Supplementary Note: Sequential swaps in an antibody Fv against pyrimidine/purine nucleoside phosphorylase

The target is pyrimidine/purine nucleoside phosphorylase from Gallionella sp.; the chain used may be one domain of it.

Target sequence: MSDKFENVSVGKIANVFFDGKCVSHSVYFADGTRKTCGVIMPNSQLNFEVGVPELMEITGGTCQVKIKGESAFKTYTAGTSFKVAENSSFDIHAGADAVNYVCSFG

Starting parent sequence, an antibody Fv (VH and VL): VH: EVQLVESGGGLVQPGRSLTLSCGASGFTFSNHEMHWVRQAPGKGLEWVSGISSEGGYTGYADSVKGRFIISRDNAKNSLYLHMRSLTAEDTALYYCAKVSTNSPGQPGGIGYWGQGTLVTVSS VL: QSVLTQPPSVSAAPGQKVAISCSGSTSIVDDNLISWYQQFPGTAPKLLLYDNNLRPSGIPDRFSGSKSGTSATLGITGLQTGDEAVYFCSTWDKRRNVGLFGGGTKLTVL

Computed backbone of the complex, before any changes:
């Protein structure tokens, strides 16, 4: 996949989570869909609760992820992804490098 | 199950102070921003204040800025609203409120509300 | 008082459709995400939609949301008498770090 979105609108004001440990911007596509493009700061250990299903695509860095109901953390690097079911959650741990991601909904 | 239990409401004279409390259970309190929302009798909803998950960021409605202070104690799973210089316009049912999700995509809406605690400011 | 403007009331017959608008400035409505709440007398509000059009678990698909420019819309199809309630729009004004509610719209089903 390209590292660039083409022909999109971007929300100018960031979404900020965990007192700044995760920051994203909404990206709006011509077909009416929305994604977010964001970063998890180094040395962060975060838990996210999701409503609708989400796809997390890792675009930079390396993280460890444990989805609710799974027994162990798995490693995700740039070019890999994981899906979180509706009304579920996941733990995501960033090491020494920031983790970049794209989140899709539905 | 998520539970939010407000307390500390009551009848108070104008100009006095009051502190509201909200005990939270059934979720990891420190993962979530928290809010106070009020509703005057027979009136609409008014967002009062919000606080980030670790307390580094706070926000206040213009109607209460400078008079109210939101705080939290994550070790006690507790949210507070410290209200000073109360006026009749502060009379309302005060809800403790939790956003449903903290998805990496966006903050969600307020999916969980307490029962509310009534504050009546009257001479 | 309210930065988000809603009609004070709307009405329609059972089985019909209704649309409830929520409007404001570009910096309030266009730039931010809209949530919708339903409130019956004597109860706490119930979240119907968040992030413009996302439905929490348990909300039927006859409730829908959309946003175009400075106006957001809650759509309700297949109206039922049990839908009679007050509906609020809400947003997070990220520029001012404040939450906002519209004034509410009373839906009458006749």
């Amino acid at each position: 996949m390209s590292d660039k979105f083409e022909n999109v609108s971007v929300g100018k004001i960031a979404n900020v989570f965990f007192d700044g440990k995760c920051v994203s911007h909404s990206v709006y596509f011509a077909d009416g869909t929305r994604k977010t493009c964001g970063v998890i700061m180094p040395n962060s250990q975060l838990n996210f609760e999701v409503g609708v299903p989400e796809l997390m695509e890792i675009t930079g860095g390396t993280c460890q992820v444990k989805i609710k109901g799974e027994s162990a953390f798995k490693t995700y690097t740039a070019g890999t992804s994981f899906k979180v079911a509706e009304n579920s959650s996941f733990d995501i741990h960033a090491g020494a490098d920031a983790v970049n991601y794209v989140c899709s909904f539905g | 199950e998520v539970q939010l239990v407000e307390s500390g409401g009551g009848l108070v004279q104008p100009g006095r102070s009051l502190t509201l409390s909200c005990g939270a259970s059934g979720f990891t309190f420190s993962n979530h921003e928290m809010h106070w929302v009020r509703q005057a009798p027979g009136k609409g909803l008014e967002w009062v204040s919000g606080i980030s998950s670790e307390g580094g960021y706070t926000g206040y409605a213009d109607s209460v800025k400078g008079r109210f202070i939101i705080s939290r104690d994550n070790a006690k799973n507790s949210l507070y609203l410290h209200m000073r210089s109360l006026t009749a316009e502060d009379t309302a049912l005060y809800y403790c409120a939790k956003v449903s999700t903290n998805s990496p995509g966006q903050p969600g809406g307020i999916g969980y509300w307490g029962q509310g605690t009534l504050v009546t400011v009257s001479s | 008082q309210s930065v988000l403007t809603q009609p004070p009331s709307v009405s329609a017959a059972p089985g019909q459709k209704v649309a409830i608008s929520c409007s404001g400035s570009t910096s309030i409505v266009d730039d931010n995400l809209i949530s919708w709440y339903q409130q019956f007398p004597g109860t706490a509000p119930k979240l119907l939609l968040y992030d413009n059009n996302l439905r929490p678990s348990g909300i039927p698909d006859r409730f829908s949301g959309s946003k175009s420019g400075t106006s957001a819309t809650l759509g309700i199809t297949g109206l039922q008498t049990g839908d009679e309630a007050v509906y609020f729009c809400s947003t997070w004004d990220k520029r001012r770090n404040v939450g906002l509610f519209g004034g509410g719209t009373k839906l009458t089903v006749l």

The structures and the effects on binding described here are all computed, and should be read as a model's reasonable guesses, not as measurements. Residues are numbered sequentially along each chain.

Design 1. Two swaps are made together, VH P104->R in CDR-H3 and VL R95->D in CDR-L3. In the parent sequence, VH P104 packs against the target's F48, M56, F90 and Y101, and its backbone hydrogen-bonds to S24 and Y101. VL R95 lies against the target's I13. The pair is predicted to be damaging. VH R104 keeps the backbone bond to S24 but now packs only on C103, while VL D95 still rests on I13. A likely reason is that a charged side chain replaces a nonpolar one among largely nonpolar target residues, though the VL swap may contribute. The parent sequence is unchanged.

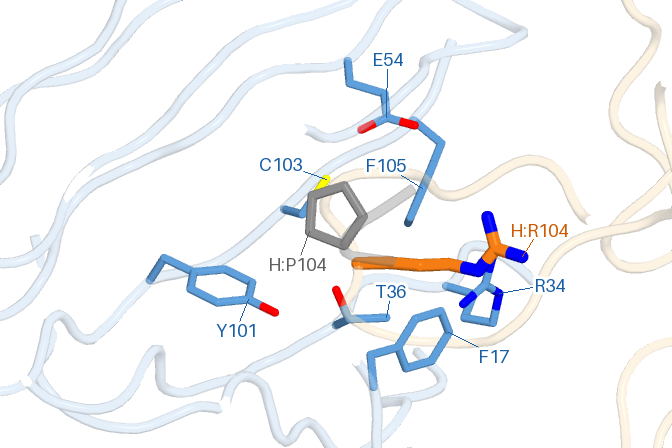
Close-up of VH P104->R near target residues F17, R34, T36, E54, Y101, C103 and F105, with the old side chain gray, the new one orange and the target blue. Throughout, dashed lines are the polar contacts of just the one model drawn; some don't hold up in repeat predictions, and the text doesn't count them.

Design 2. VH Y57->R changes a CDR-H2 residue whose aromatic ring packs on the target's D19. The swap is predicted to be neutral, and the parent sequence stands. VH R57 makes only slight contact with the target's V16 and D19. Elsewhere, the backbone of VH P104 gains a hydrogen bond to T36, and VH Q106 packs on N15. These small gains may offset the lost packing.

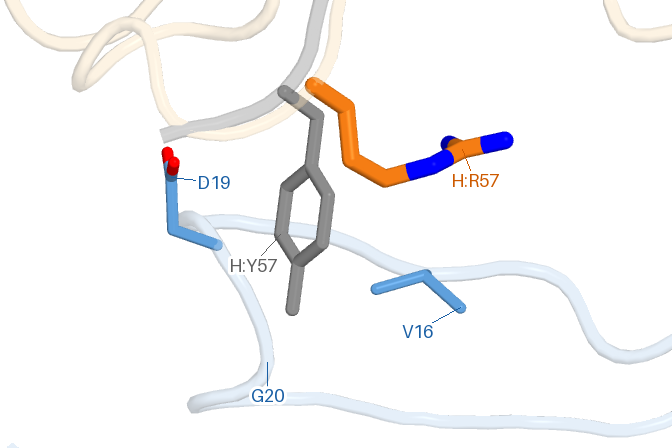
Close-up of VH Y57->R with target residues V16, D19 and G20.

Design 3. VH N31->D in CDR-H1 is combined with VH G56->L in CDR-H2. VH N31 packs on the target's F18, and VH G56 offers a backbone hydrogen bond to D19. Together the swaps are predicted to be tolerated, with no clear change from the parent sequence, which is kept. VH D31 still packs on F18, and VH L56 retains its backbone bond while adding contact with D19. The preserved contacts are probably why little changes, although leucine cannot offer D19 a polar side chain.

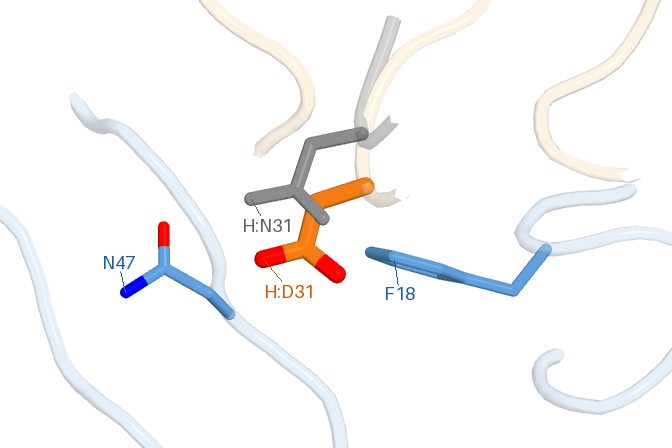
Close-up of VH N31->D with target residues F18 and N47.

Design 4. Two lysines enter CDR-H2 through VH S52->K and VH G56->K. The side chain of VH S52 hydrogen-bonds to the target's D19, and VH G56 reaches the same residue through its backbone. This pair is expected to reduce affinity, so neither swap is carried forward. VH K52 only grazes V16 and VH K56 only grazes D19; both original hydrogen bonds are gone, as are those from VH S53's side chain and VH E54's backbone. Positive charge should suit an aspartate, but here it apparently does not make up for the lost hydrogen bonds.

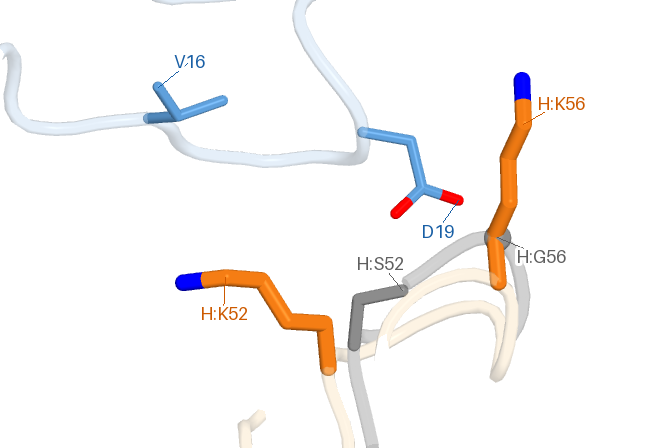
Close-up of VH G56->K and VH S52->K with target residues V16 and D19.

Design 5. VH T101->Y enlarges a CDR-H3 side chain that packs on the target's E49 and V50. The swap is predicted to be advantageous, and VH Y101 joins the parent sequence. The tyrosine packs on V50 and G51, while VH Q106 gains a hydrogen bond to R34 and packing on F105. VH N102, in exchange, loses its hydrogen bonds to N47 and E49 and its packing on F48. The broader aromatic surface over V50 probably outweighs those losses.

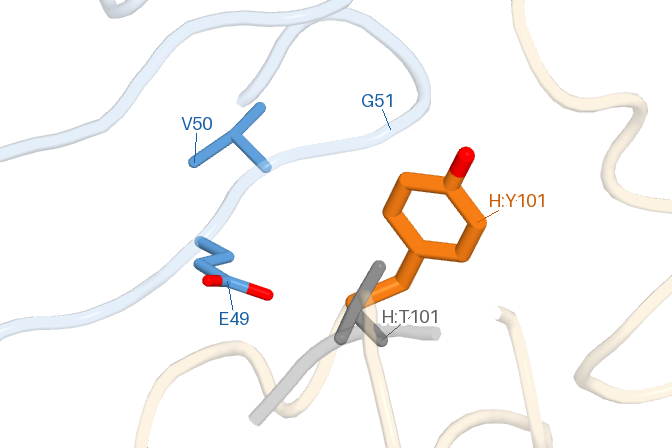
Close-up of VH T101->Y with target residues E49, V50 and G51.

Design 6. Two arginines are introduced, VH G56->R in CDR-H2 and VH S103->R in CDR-H3. VH G56 makes its backbone hydrogen bond to the target's D19, and the side chain of VH S103 hydrogen-bonds to the target's E54. The combination is predicted to be neutral, leaving the parent sequence as it is. VH R56 keeps the backbone bond and packs on D19, a favorable pairing of charges. VH R103 packs on V50 but sits near the target's R34, which has the same charge, and its bond to E54 is lost. Such opposing effects may cancel.

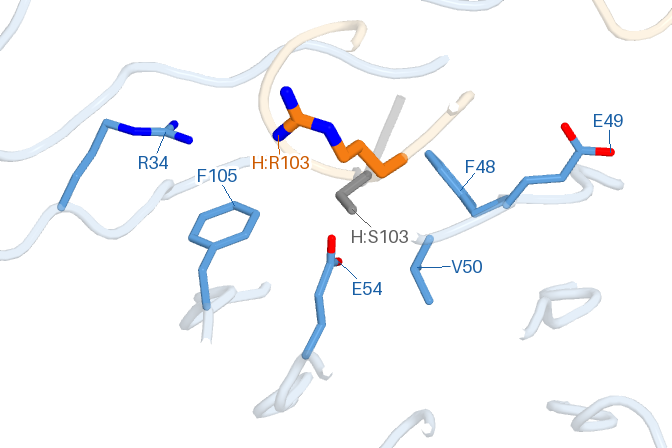
Close-up of VH S103->R with target residues R34, F48, E49, V50, E54 and F105.

Design 7. VH N102->S in CDR-H3 is paired with VL D51->Y in CDR-L2. In the current parent sequence VH N102 only brushes the target's F48 and E49, whereas VL D51 forms a salt bridge with R34. Affinity is expected to fall with this pair, and the parent sequence is retained. VH S102 forms backbone hydrogen bonding with E49, and VL Y51 packs on R34 and F105. The lost salt bridge is a plausible cause, but the two swaps are not separated.

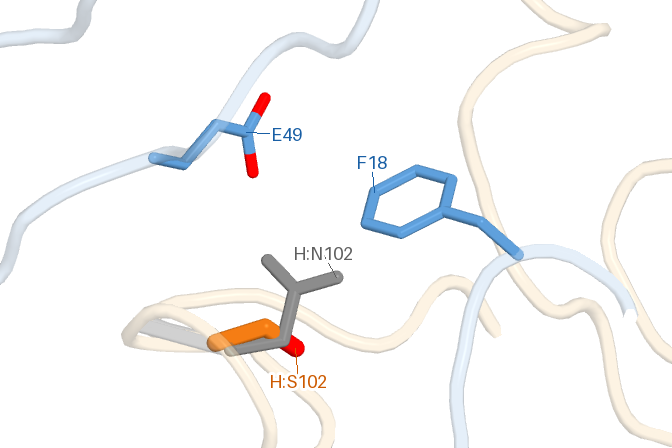
Close-up of VH N102->S with target residues F18 and E49.

Design 8. VL K94->L replaces a CDR-L3 lysine that packs on the target's I13 and hydrogen-bonds to I13's backbone and to N15. The swap is predicted to be tolerated, without a clear gain or loss, and is not adopted. VL L94 keeps the packing on I13 but gives up both hydrogen bonds. Leucine suits a nonpolar neighbor such as I13, which may compensate for the missing polar contacts.

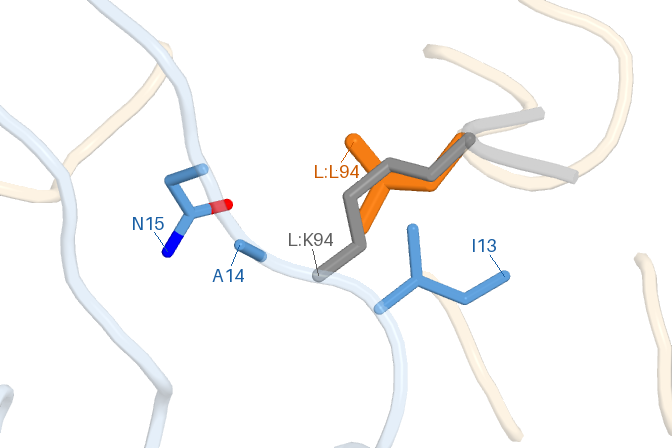
Close-up of VL K94->L with target residues I13, A14 and N15.

Design 9. VH S53->L and VH G55->L place two leucines in CDR-H2. VH S53 hydrogen-bonds to the target's D19 through both backbone and side chain, and VH G55 does so through its backbone. The double swap is predicted to be deleterious, and the parent sequence carries on. VH L53 turns to pack on F18, while VH L55 merely grazes D19. All of these hydrogen bonds disappear, and so does the one from VH G56's backbone. Nonpolar side chains are poor substitutes for polar partners beside an aspartate, which likely explains the result.

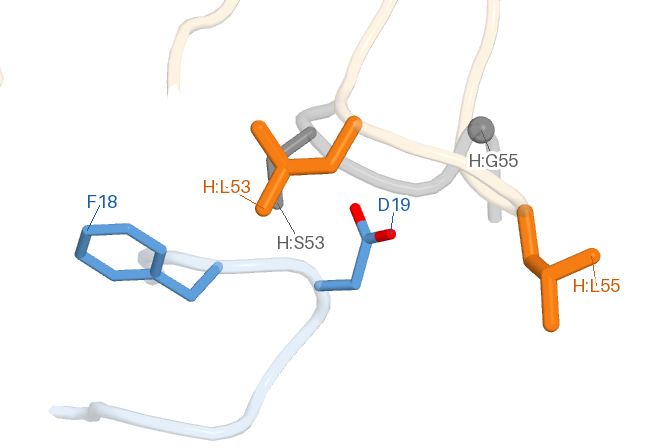
Close-up of VH S53->L and VH G55->L with target residues F18 and D19.

Design 10. VH G105->A adds a single methyl group in CDR-H3, where the glycine's backbone hydrogen-bonds to the target's N15 and S24. The effect is predicted to be neutral, so the glycine stays in the parent sequence. The backbone of VH A105 hydrogen-bonds to R34 instead, and its side chain packs on C103 and F105. One set of modest contacts seems to have been traded for another.

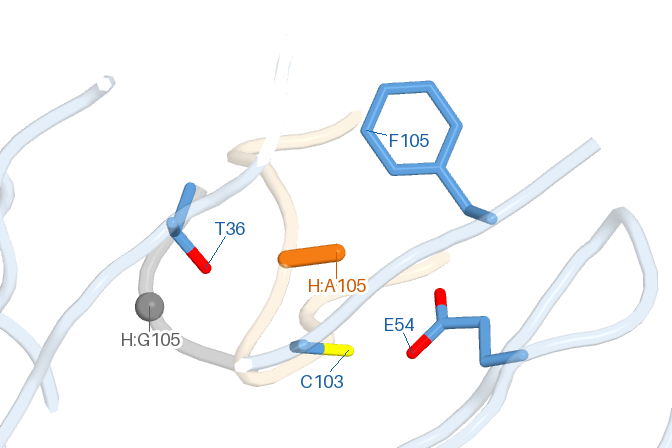
Close-up of VH G105->A, the old binder laid onto the new pose, with target residues T36, E54, C103 and F105.

Design 11. VH E54->D in CDR-H2 and VH S103->T in CDR-H3 are both conservative swaps. VH E54 packs on the target's D19, hydrogen-bonds to it through the backbone, and forms a salt bridge with K21, despite the like charge of D19 nearby. VH S103 hydrogen-bonds to the target's E54. This design is expected to reduce affinity and is set aside. VH D54 remains beside D19 but no longer pairs with K21, and VH T103 packs on V50 and E54 without the hydrogen bond. Aspartate's shorter side chain may leave the repulsion from D19 less well balanced, though either swap could be responsible.

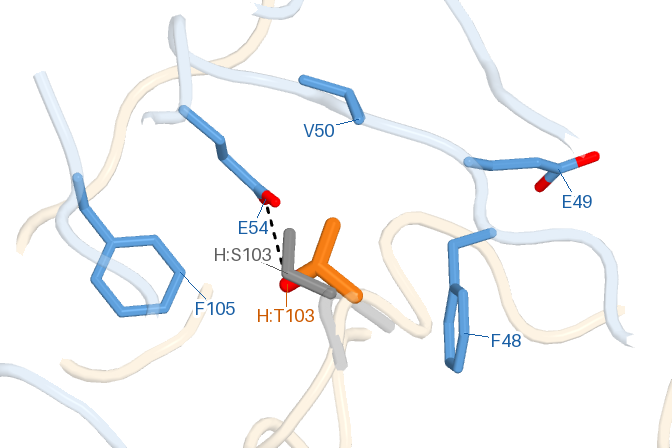
Close-up of VH S103->T with target residues F48, E49, V50, E54 and F105.

Design 12. VH G56->S in CDR-H2 is combined with VH G105->A in CDR-H3. The first glycine has a backbone hydrogen bond to the target's D19; the second has backbone bonds to N15 and S24. The pair is predicted to be beneficial, and both swaps enter the parent sequence. VH S56 keeps the backbone bond and adds a side-chain hydrogen bond and packing on D19. VH A105 bonds to R34 through its backbone and packs on F105, and VH N31 gains hydrogen bonds to N47. Since VH G105->A alone is predicted to be neutral, the serine's added polar contact probably matters, alone or in combination.

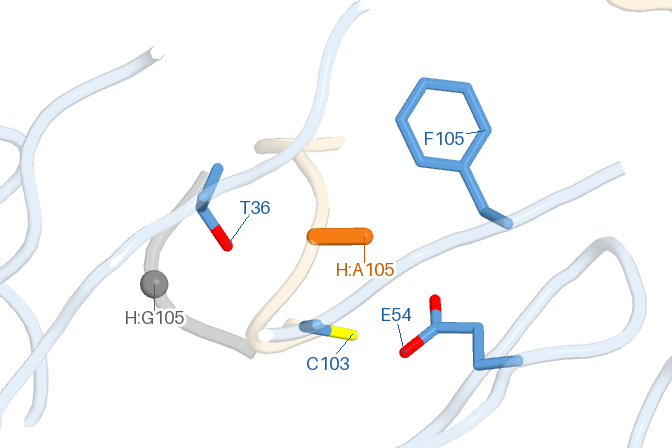
Close-up of VH G105->A, the old binder laid onto the new pose, with target residues T36, E54, C103 and F105.

Design 13. Two light-chain swaps are tried together, VL L33->F in CDR-L1 and VL D51->Q in CDR-L2. VL L33 scarcely meets the target's R34, while VL D51 forms a salt bridge with it. The pair is predicted to be damaging, and the parent sequence is kept. VL F33 now packs on R34, but VL Q51 only skims R34 and F105. Glutamine is uncharged and cannot replace the salt bridge, a likely though not isolated cause.

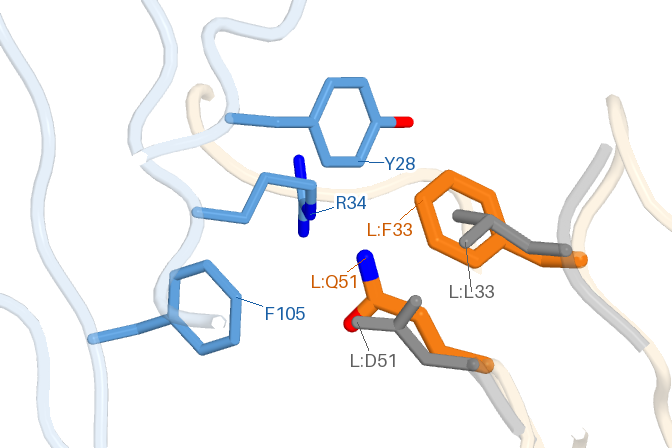
Close-up of VL D51->Q and VL L33->F with target residues Y28, R34 and F105.

Design 14. VH Y57->R returns, now with VH Q106->V in CDR-H3. VH Y57 packs on the target's D19, and the side chain of VH Q106 hydrogen-bonds to R34. Together the swaps are expected to enhance affinity, and both are carried forward. VH R57 packs on V16, and VH V106 packs on F105. A nonpolar side chain suits F105, which may favor the valine. VH Y57->R alone is predicted to be neutral in an earlier parent sequence, but VH Q106->V is not tested alone.

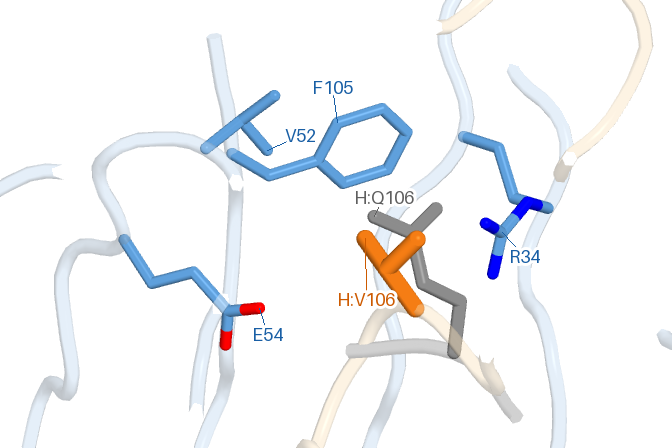
Close-up of VH Q106->V with target residues R34, V52, E54 and F105.

Design 15. VH A105->R puts a long, charged side chain at the CDR-H3 position where alanine packs on the target's C103 and F105 and its backbone hydrogen-bonds to R34. The swap is predicted to be strongly deleterious, and alanine remains. VH R105 packs on E54, C103 and F105, but the backbone bond to R34 is lost, along with the hydrogen bonds from VH N31 to N47 and from VH H32 to E49. The arginine is probably too bulky here, even with an acidic target residue beside it.

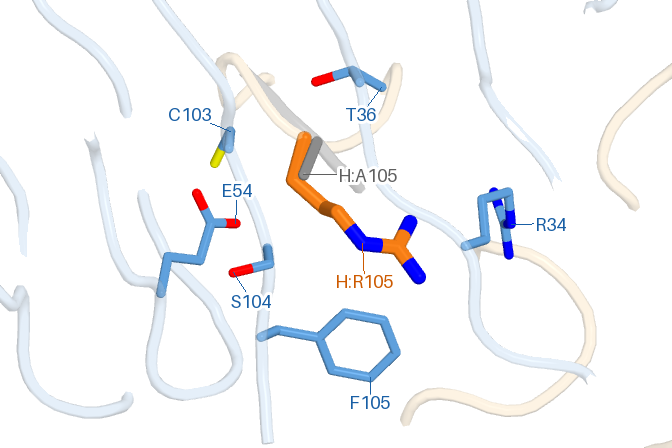
Close-up of VH A105->R with target residues R34, T36, E54, C103, S104 and F105.

Design 16. VH S52->D and VH S56->G both alter CDR-H2. The side chains of VH S52 and VH S56 each hydrogen-bond to the target's D19, and VH S56 also packs on it and bonds through its backbone. These swaps are predicted to be damaging as a pair, and both serines stay. VH D52 hydrogen-bonds to D19's backbone but brings a like charge close to it; VH G56 keeps only the backbone bond. Charge repulsion is a reasonable explanation, with the loss of the serine at 56 a possible contributor.

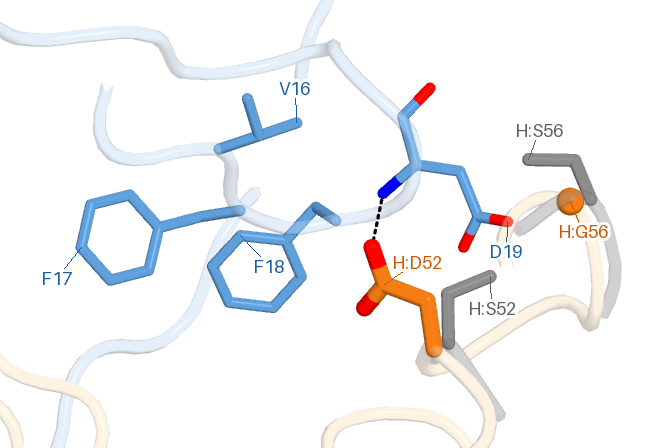
Close-up of VH S52->D and VH S56->G with target residues V16, F17, F18 and D19.

Design 17. VH S52->A tests the same CDR-H2 position alone, removing the hydroxyl that hydrogen-bonds to the target's D19. A large loss of affinity is predicted, and the serine is retained. VH A52 hardly contacts D19. VH S53 gains a side-chain hydrogen bond there, but VH N31 loses its bonds to N47 and VH Y101 its packing on V50. The missing polar group is the simplest explanation, though changes farther away may add to the effect.

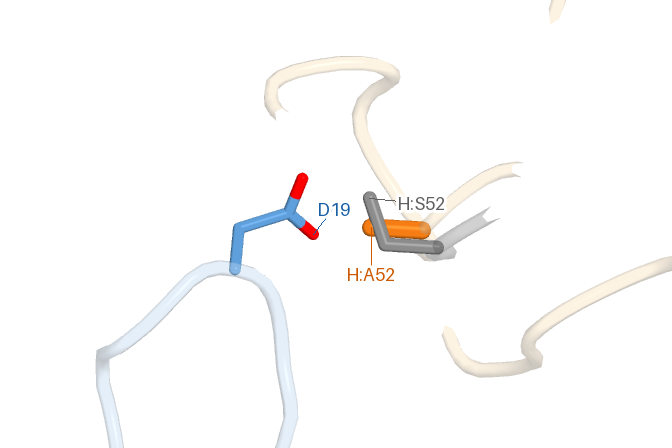
Close-up of VH S52->A with target residue D19.

Design 18. VH Y101->S and VH V106->L both fall in CDR-H3. VH Y101 packs on the target's V50 and G51, and VH V106 packs on F105. The pair is predicted to be severely damaging, and neither swap is adopted. VH S101 still meets V50 but not G51, VH L106 still packs on F105, and VH N31 loses its hydrogen bond to N47's backbone. The smaller, non-aromatic serine probably covers less of the target, although the leucine's share is unknown.

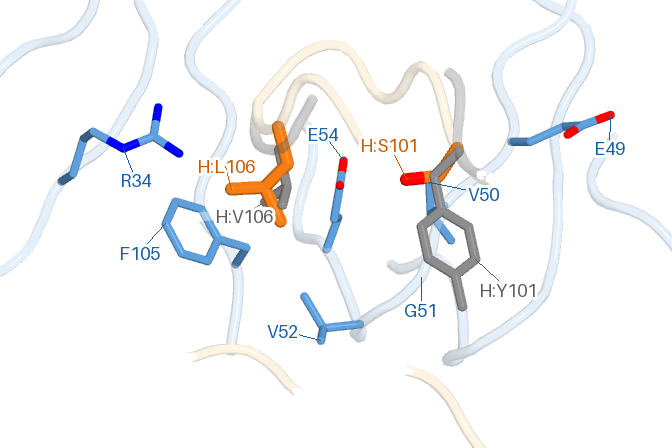
Close-up of VH Y101->S and VH V106->L with target residues R34, E49, V50, G51, V52, E54 and F105.

The best design overall is therefore the parent sequence left by design 14. It carries VH G56->S, Y57->R, T101->Y, G105->A and Q106->V, with VL unchanged, and is predicted to be far better than the start.

Final sequence: VH: EVQLVESGGGLVQPGRSLTLSCGASGFTFSNHEMHWVRQAPGKGLEWVSGISSEGSRTGYADSVKGRFIISRDNAKNSLYLHMRSLTAEDTALYYCAKVSYNSPAVPGGIGYWGQGTLVTVSS VL: QSVLTQPPSVSAAPGQKVAISCSGSTSIVDDNLISWYQQFPGTAPKLLLYDNNLRPSGIPDRFSGSKSGTSATLGITGLQTGDEAVYFCSTWDKRRNVGLFGGGTKLTVL

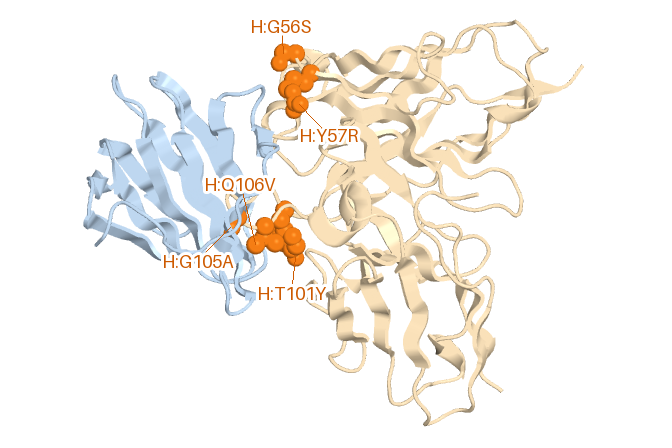
The whole final complex, with the target pale blue, the binder pale orange and the side chains that differ from the start shown as orange spheres.

What this target wants from a binder, as far as the predictions go, begins with a polar CDR-H2 around the target's D19. They favor a small hydroxyl side chain at VH 52: alanine alone is strongly disfavored, and lysine and aspartate fare poorly in pairs. Serine at VH 56 appears in a favored pair, although leucine and arginine are tolerated there in other combinations. Leucines at VH 53 and 55 together are best avoided.

In CDR-H3, the predictions favor tyrosine over threonine at VH 101, against the target's V50 and G51. VH 105 should stay small, since glycine and alanine are alike when compared directly, while arginine is strongly disfavored. Valine at VH 106 belongs to a favored pair and suits F105. Proline at VH 104 fits its largely nonpolar surroundings, and the one design replacing it with arginine is predicted to be worse, though a VL swap accompanies it.

On VL, an acidic residue at 51 is the cautious choice opposite the target's R34, because both designs that remove it are predicted to lose affinity, each with a second swap present. VL 94 is more permissive, accepting lysine or leucine beside I13. Overall, the predictions favor small polar groups near D19, aromatic or nonpolar surface along V50 and F105, and negative charge facing R34, and they advise against bulk at VH 105 and added negative charge beside D19.